Researcher: What is the target, and where does the binder sit?

Modeller: It is a DUF503 family protein from Fundicoccus ignavus, possibly just one domain of it. The binder, an antibody Fv, is modelled against a site made of helices and neighbouring loops.

Researcher: These are the sequences.

Target: MVMQMFVIAVRIELIIDEAFSLKDKRSIVKSMLVKLQQKFKLSGAEVDRLDQVNAATIGLAIVANDLRYAQSVLQKAVNFIDISYPIEIISIEWLDGVGEYD

Starting design: VH: EVQLVESGGGLIQPGGSLRLSCAASGFTFDDYEMSWVRQAPGKGLEWVSVIEVTGDTNYADSVKGRFTISRDNSKNTLYLQMSSLRAEDTAVYYCARQAKLALDYWGQGTMVTVSS VL: DIQMTQSPFTLSASVGDRVTITCRASQSIGSNFNWYQQKPGKAPKLLIYAATKLQSGVPSRFSGSESGTDFTLTISSLQPEDFATYYCQQSSEEPWTFGQGTKVEIK

How should I read the results?

Modeller: All structures and outcomes are computed, so a design's rank reflects a predicted interface and no experiment. Numbering is sequential along each chain. Binder residues carry VH or VL, and the rest are the target's. Each design is made from the baseline, the best so far, and compared with it.

Researcher: Take VH A99W with VH K100L, both in CDR-H3.

Modeller: VH A99 only grazes I83 and S84. VH K100 forms a salt bridge with D82, hydrogen bonds to its backbone, pairs backbone to backbone with I83 and S84, and rests on P86. The design ranks far lower, with no reliable pose to inspect. Tryptophan may crowd the loop, and leucine cannot supply lysine's polar contacts, but the two effects cannot be separated.

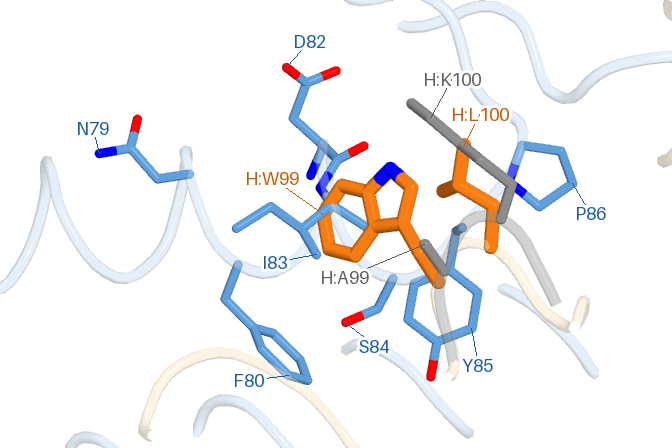
VH A99W and VH K100L are laid onto the earlier pose near target D82 to P86, with old side chains gray, new ones orange and target residues blue. Each close-up shows one of several predicted models, with close polar atoms joined by dashes; the text counts only contacts that most of the models share.

Researcher: What about VH Y32D?

Modeller: This CDR-H1 tyrosine lies against I83. With aspartate, the design comes out far behind in the prediction, and its placement is uncertain. A small charged group is probably a poor substitute for a ring covering a hydrophobic side chain.

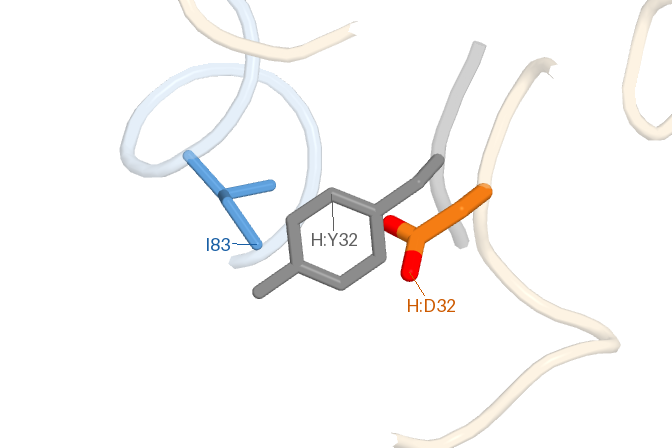
VH Y32D is shown with target I83.

Researcher: And VL Y49L?

Modeller: That framework tyrosine rests on P86. The ranking is essentially unchanged, so the baseline keeps tyrosine. Leucine only brushes P86, which suggests that close packing from this position matters little.

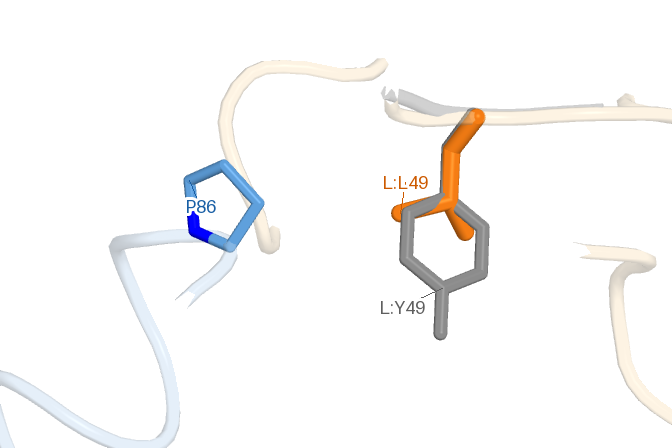
VL Y49L is shown with target P86.

Researcher: How does VH E33D fare with VL S31E?

Modeller: VH E33, in CDR-H1, lies along K35 and forms a salt bridge with it. VL S31, in CDR-L1, has faint contact with D17, A19 and F20. The pair ranks lower. VH D33 bridges to K39 instead, VL E31 sits against E18, and VH T54 gains contact with K39. Shortening one acid or putting another beside E18 could each be the cost.

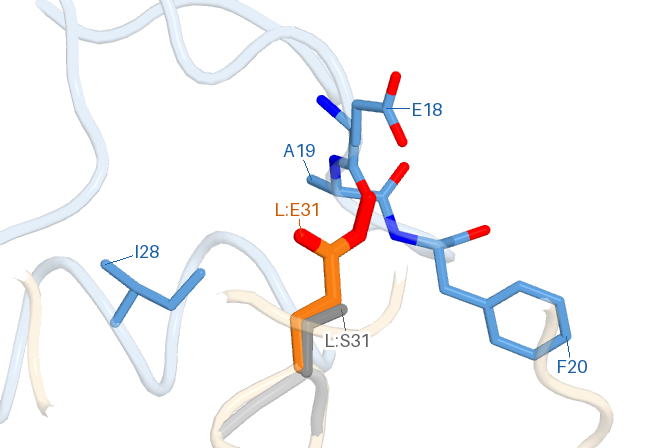
VL S31E is shown near target E18, A19, F20 and I28, with the old binder laid onto the new pose.

Researcher: What does VH D56T do?

Modeller: This CDR-H2 aspartate just reaches Q38. The design comes out level, and the baseline stays. Threonine is equally distant from Q38, while VH T54 picks up K39. The position seems too peripheral for this change to count.

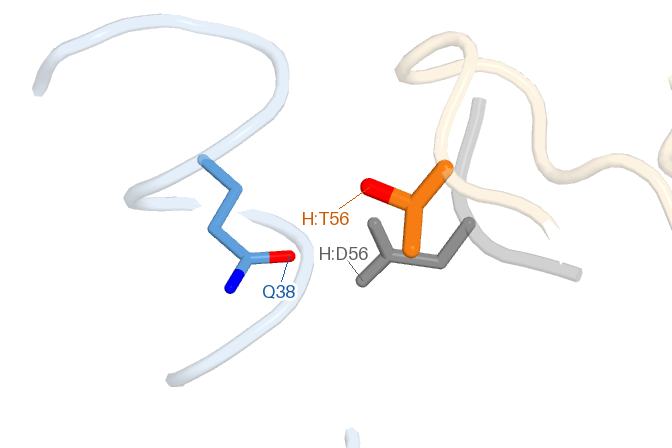
VH D56T is shown with target Q38.

Researcher: Now VH D31E with VL S31I.

Modeller: VH D31, in CDR-H1, skims F80 and I83, and VL S31 has its faint contacts with D17, A19 and F20. This design comes out ahead in the prediction and becomes the baseline. VH E31 now lies against I83, and VL I31 nestles among E18, A19, D24 and I28. VL A50 and VL K53 also reach E18, and VH T54 meets K39. Both larger side chains plausibly fill gaps, though this pairing cannot apportion the gain.

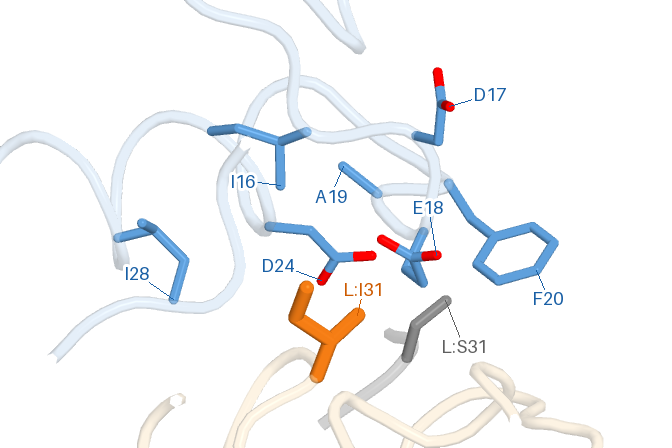
VL S31I is shown among target E18, A19, F20, D24 and I28.

Researcher: What happens with VH V53L and VL K53N?

Modeller: VH V53, in CDR-H2, touches F80. VL K53, in CDR-L2, lies against E18 and forms a salt bridge with it. Together the swaps rank far lower. Leucine still touches F80. Asparagine contacts D17 and E18 and hydrogen bonds to the D17 backbone, but the salt bridge is gone, and VL I31 and VL A50 both lose E18. Removing a positive charge beside an acidic loop is a likely cause, although leucine's shape may contribute.

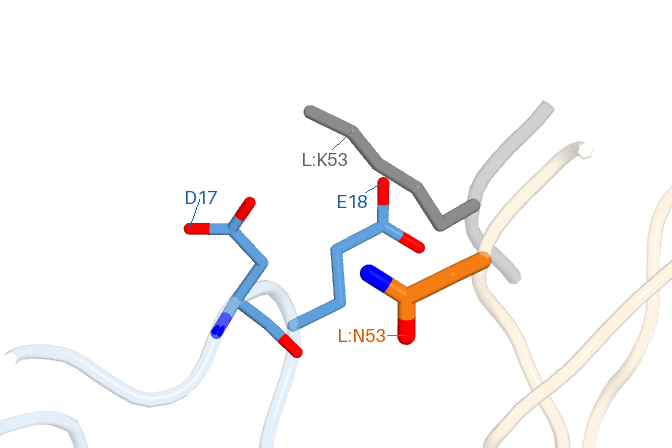
VL K53N is shown with target D17 and E18.

Researcher: And VH E52F with VL I31A?

Modeller: VH E52, in CDR-H2, bridges to both K35 and K39, while VL I31 fits against E18, A19, D24 and I28. The prediction puts this design behind. Phenylalanine contacts K35, K39, F40 and F80, but cannot pair with a charge. VH E33 loses its bridge to K39, and VH D56 takes one up. Alanine retains only a light touch on D24. The new aromatic contacts apparently do not offset the lost charge pairs, the lost isoleucine packing, or both.

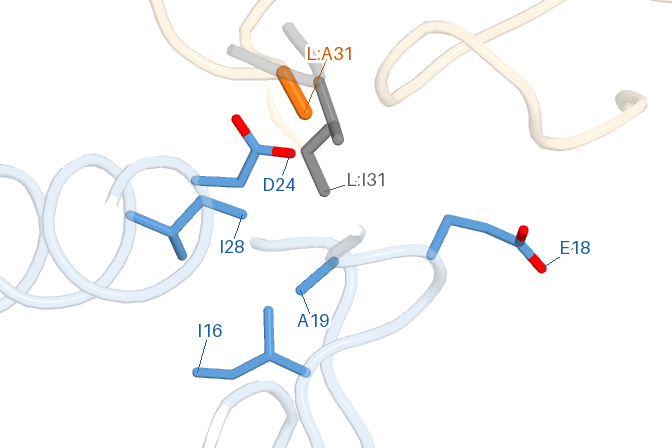
VL I31A is shown near target E18, A19, D24 and I28.

Researcher: What about VH V53I alone?

Modeller: The valine sits against F80. Isoleucine ranks higher and is carried into the baseline. It touches F40 as well as F80, although VH E33 gives up its bridge to K35. One extra carbon, with valine's branching near the backbone preserved, probably fits this aromatic patch better.

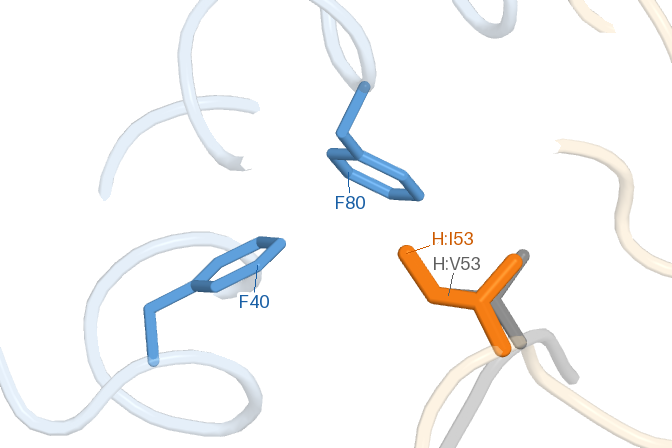
VH V53I is shown with target F40 and F80.

Researcher: How about VH E31D, which restores the starting residue?

Modeller: In this baseline, the glutamate lies against I83 and hydrogen bonds to N79. Going back ranks lower, so glutamate stays. Aspartate keeps I83 but loses N79. The charge is the same, so reach is the likely difference, and this single swap supports a role for VH E31 in the earlier paired gain.

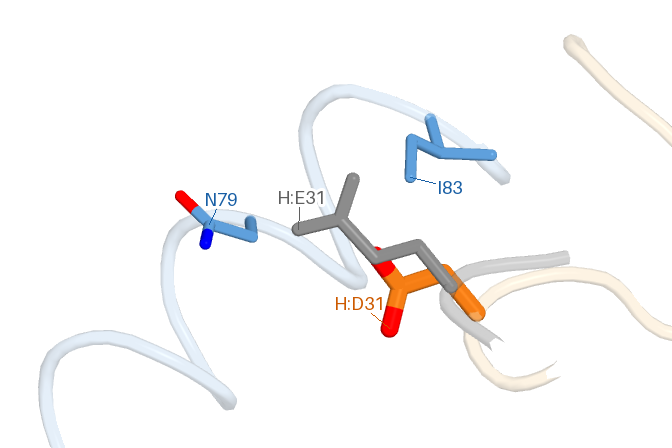
VH E31D is shown with target N79 and I83.

Researcher: Take VL N32S with VL T52S.

Modeller: VL N32, in CDR-L1, is at the fringe of I28, and VL T52, in CDR-L2, at the fringe of E18. The pair comes out ahead in the prediction, and both serines join the baseline. Those contacts remain light, with VL S52 also brushing F20. They do not explain the gain, and neither swap can take the credit alone.

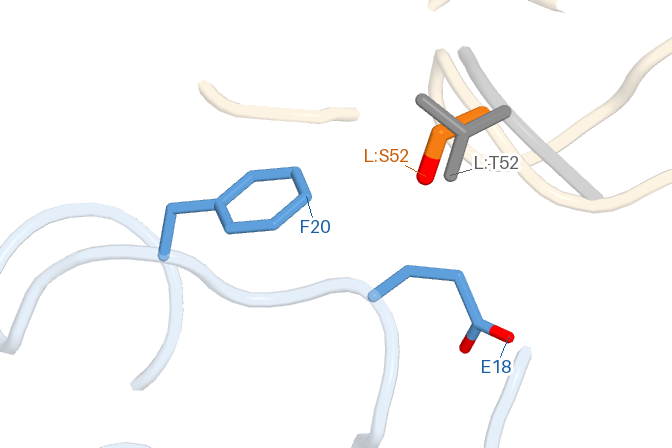
VL T52S is shown with target E18 and F20.

Researcher: What of VH A99P with VH K100Y?

Modeller: VH A99 still grazes I83 and S84. VH K100 hydrogen bonds to the D82 backbone, pairs with the backbone of I83 and S84, and lies against Y85 and P86. The design falls far behind, and no dependable pose emerges. Proline may distort the loop that makes this pairing, or tyrosine may not fit where lysine does.

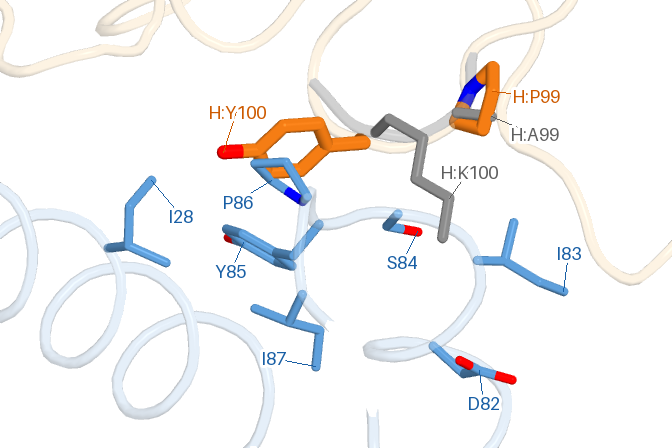
VH A99P and VH K100Y are laid onto the earlier pose near target I28 and D82 to I87.

Researcher: And VH K100F with VL S32G?

Modeller: VH K100 has those same contacts from D82 to P86, and VL S32 lightly touches I28. This one ranks far lower. Phenylalanine keeps the backbone pairing and Y85, but loses the D82 hydrogen bond and P86. Glycine makes no lasting contact, and VL I31 loses E18, though VH E33 gains F80 and VH I53 regains F40, a contact that comes and goes. Lysine's side chain may matter beyond the backbone pairing, but glycine could also loosen CDR-L1.

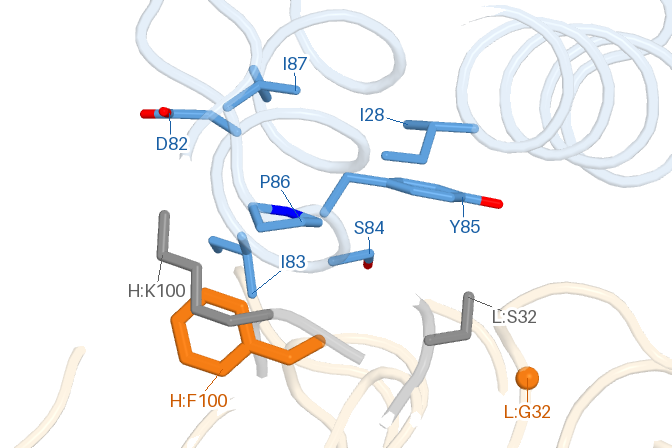
VH K100F and VL S32G are shown near target I28 and D82 to I87.

Researcher: What does VL S52D do?

Modeller: The serine only skims E18 and F20. Aspartate comes out far behind in the prediction. It puts a negative charge close to E18, and VL A50 loses E18 while VL I31 loses D24, although VH I53 touches F40. Repulsion probably unsettles VL against this acidic stretch, so even a position with little contact can be sensitive to charge.

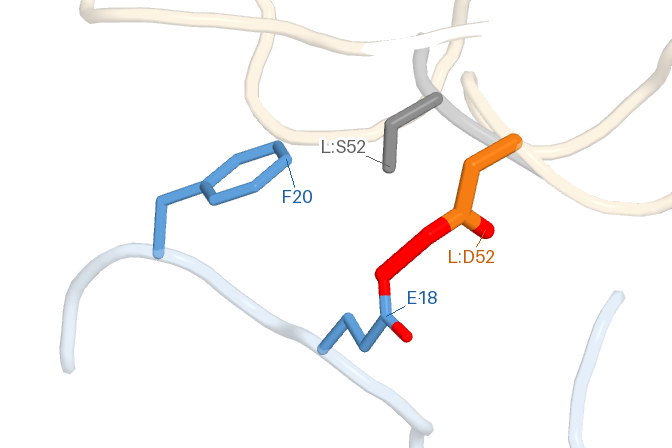
VL S52D is shown with target E18 and F20.

Researcher: How does VH Y32I fare with VH L101V?

Modeller: VH Y32 covers I83. VH L101, in CDR-H3, pairs backbone to backbone with S84 and rests on Y85 and P86. The design ranks far lower, without a trustworthy pose. Both replacements are hydrophobic, but they are smaller and branch near the backbone, so shape may be the problem at either position.

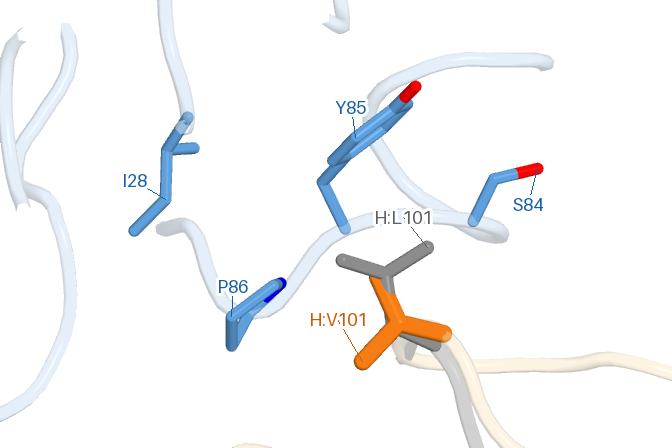
VH L101V is shown near target I28, S84, Y85 and P86.

Researcher: And VH L101R?

Modeller: The leucine has that backbone bond to S84 and its contacts with Y85 and P86. Arginine ranks lower. It keeps all of these, so the contacts do not account for the drop. A charged group may simply be less comfortable on this largely nonpolar surface.

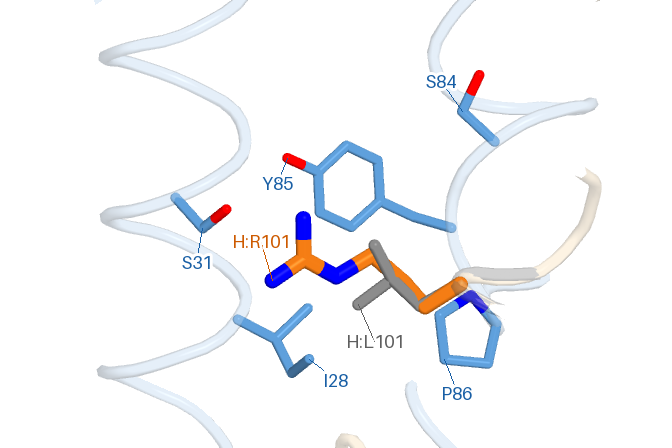
VH L101R is shown near target I28, S31, S84, Y85 and P86.

Researcher: Which design is best overall?

Modeller: The one carrying VH D31E, VH V53I, VL S31I, VL N32S and VL T52S. It ranks far higher than the start, and its interface is confidently predicted.

Final design: VH: EVQLVESGGGLIQPGGSLRLSCAASGFTFDEYEMSWVRQAPGKGLEWVSVIEITGDTNYADSVKGRFTISRDNSKNTLYLQMSSLRAEDTAVYYCARQAKLALDYWGQGTMVTVSS VL: DIQMTQSPFTLSASVGDRVTITCRASQSIGISFNWYQQKPGKAPKLLIYAASKLQSGVPSRFSGSESGTDFTLTISSLQPEDFATYYCQQSSEEPWTFGQGTKVEIK

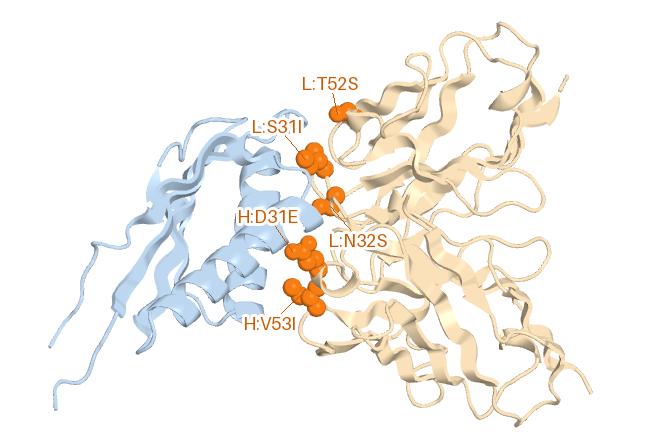
The whole final complex is shown with the target pale blue, the binder pale orange and side chains that differ from the start as orange spheres.

Researcher: So what does this target want from a binder?

Modeller: The predictions favor a CDR-H3 that pairs with the backbone of I83 and S84, with lysine at VH 100 reaching D82 and leucine at VH 101 against Y85 and P86. Every design replacing that lysine falls far behind, though each carries a second swap. Around this core, the predictions favor tyrosine at VH 32 and the longer acid, glutamate, at VH 31, both on I83, and isoleucine at VH 53 on F80.

On the flanks, the favored designs match charge, with VH E33 and VH E52 facing K39 and K35, and VL K53 facing E18. They also have isoleucine at VL 31 against E18, D24 and I28, and serines at VL 32 and VL 52, all preferences drawn from paired swaps. VL 49 and VH 56 tolerate the substitutions tried. The clearest things to avoid are aspartate at VH 32, an acid at VL 52 beside E18, and arginine at VH 101.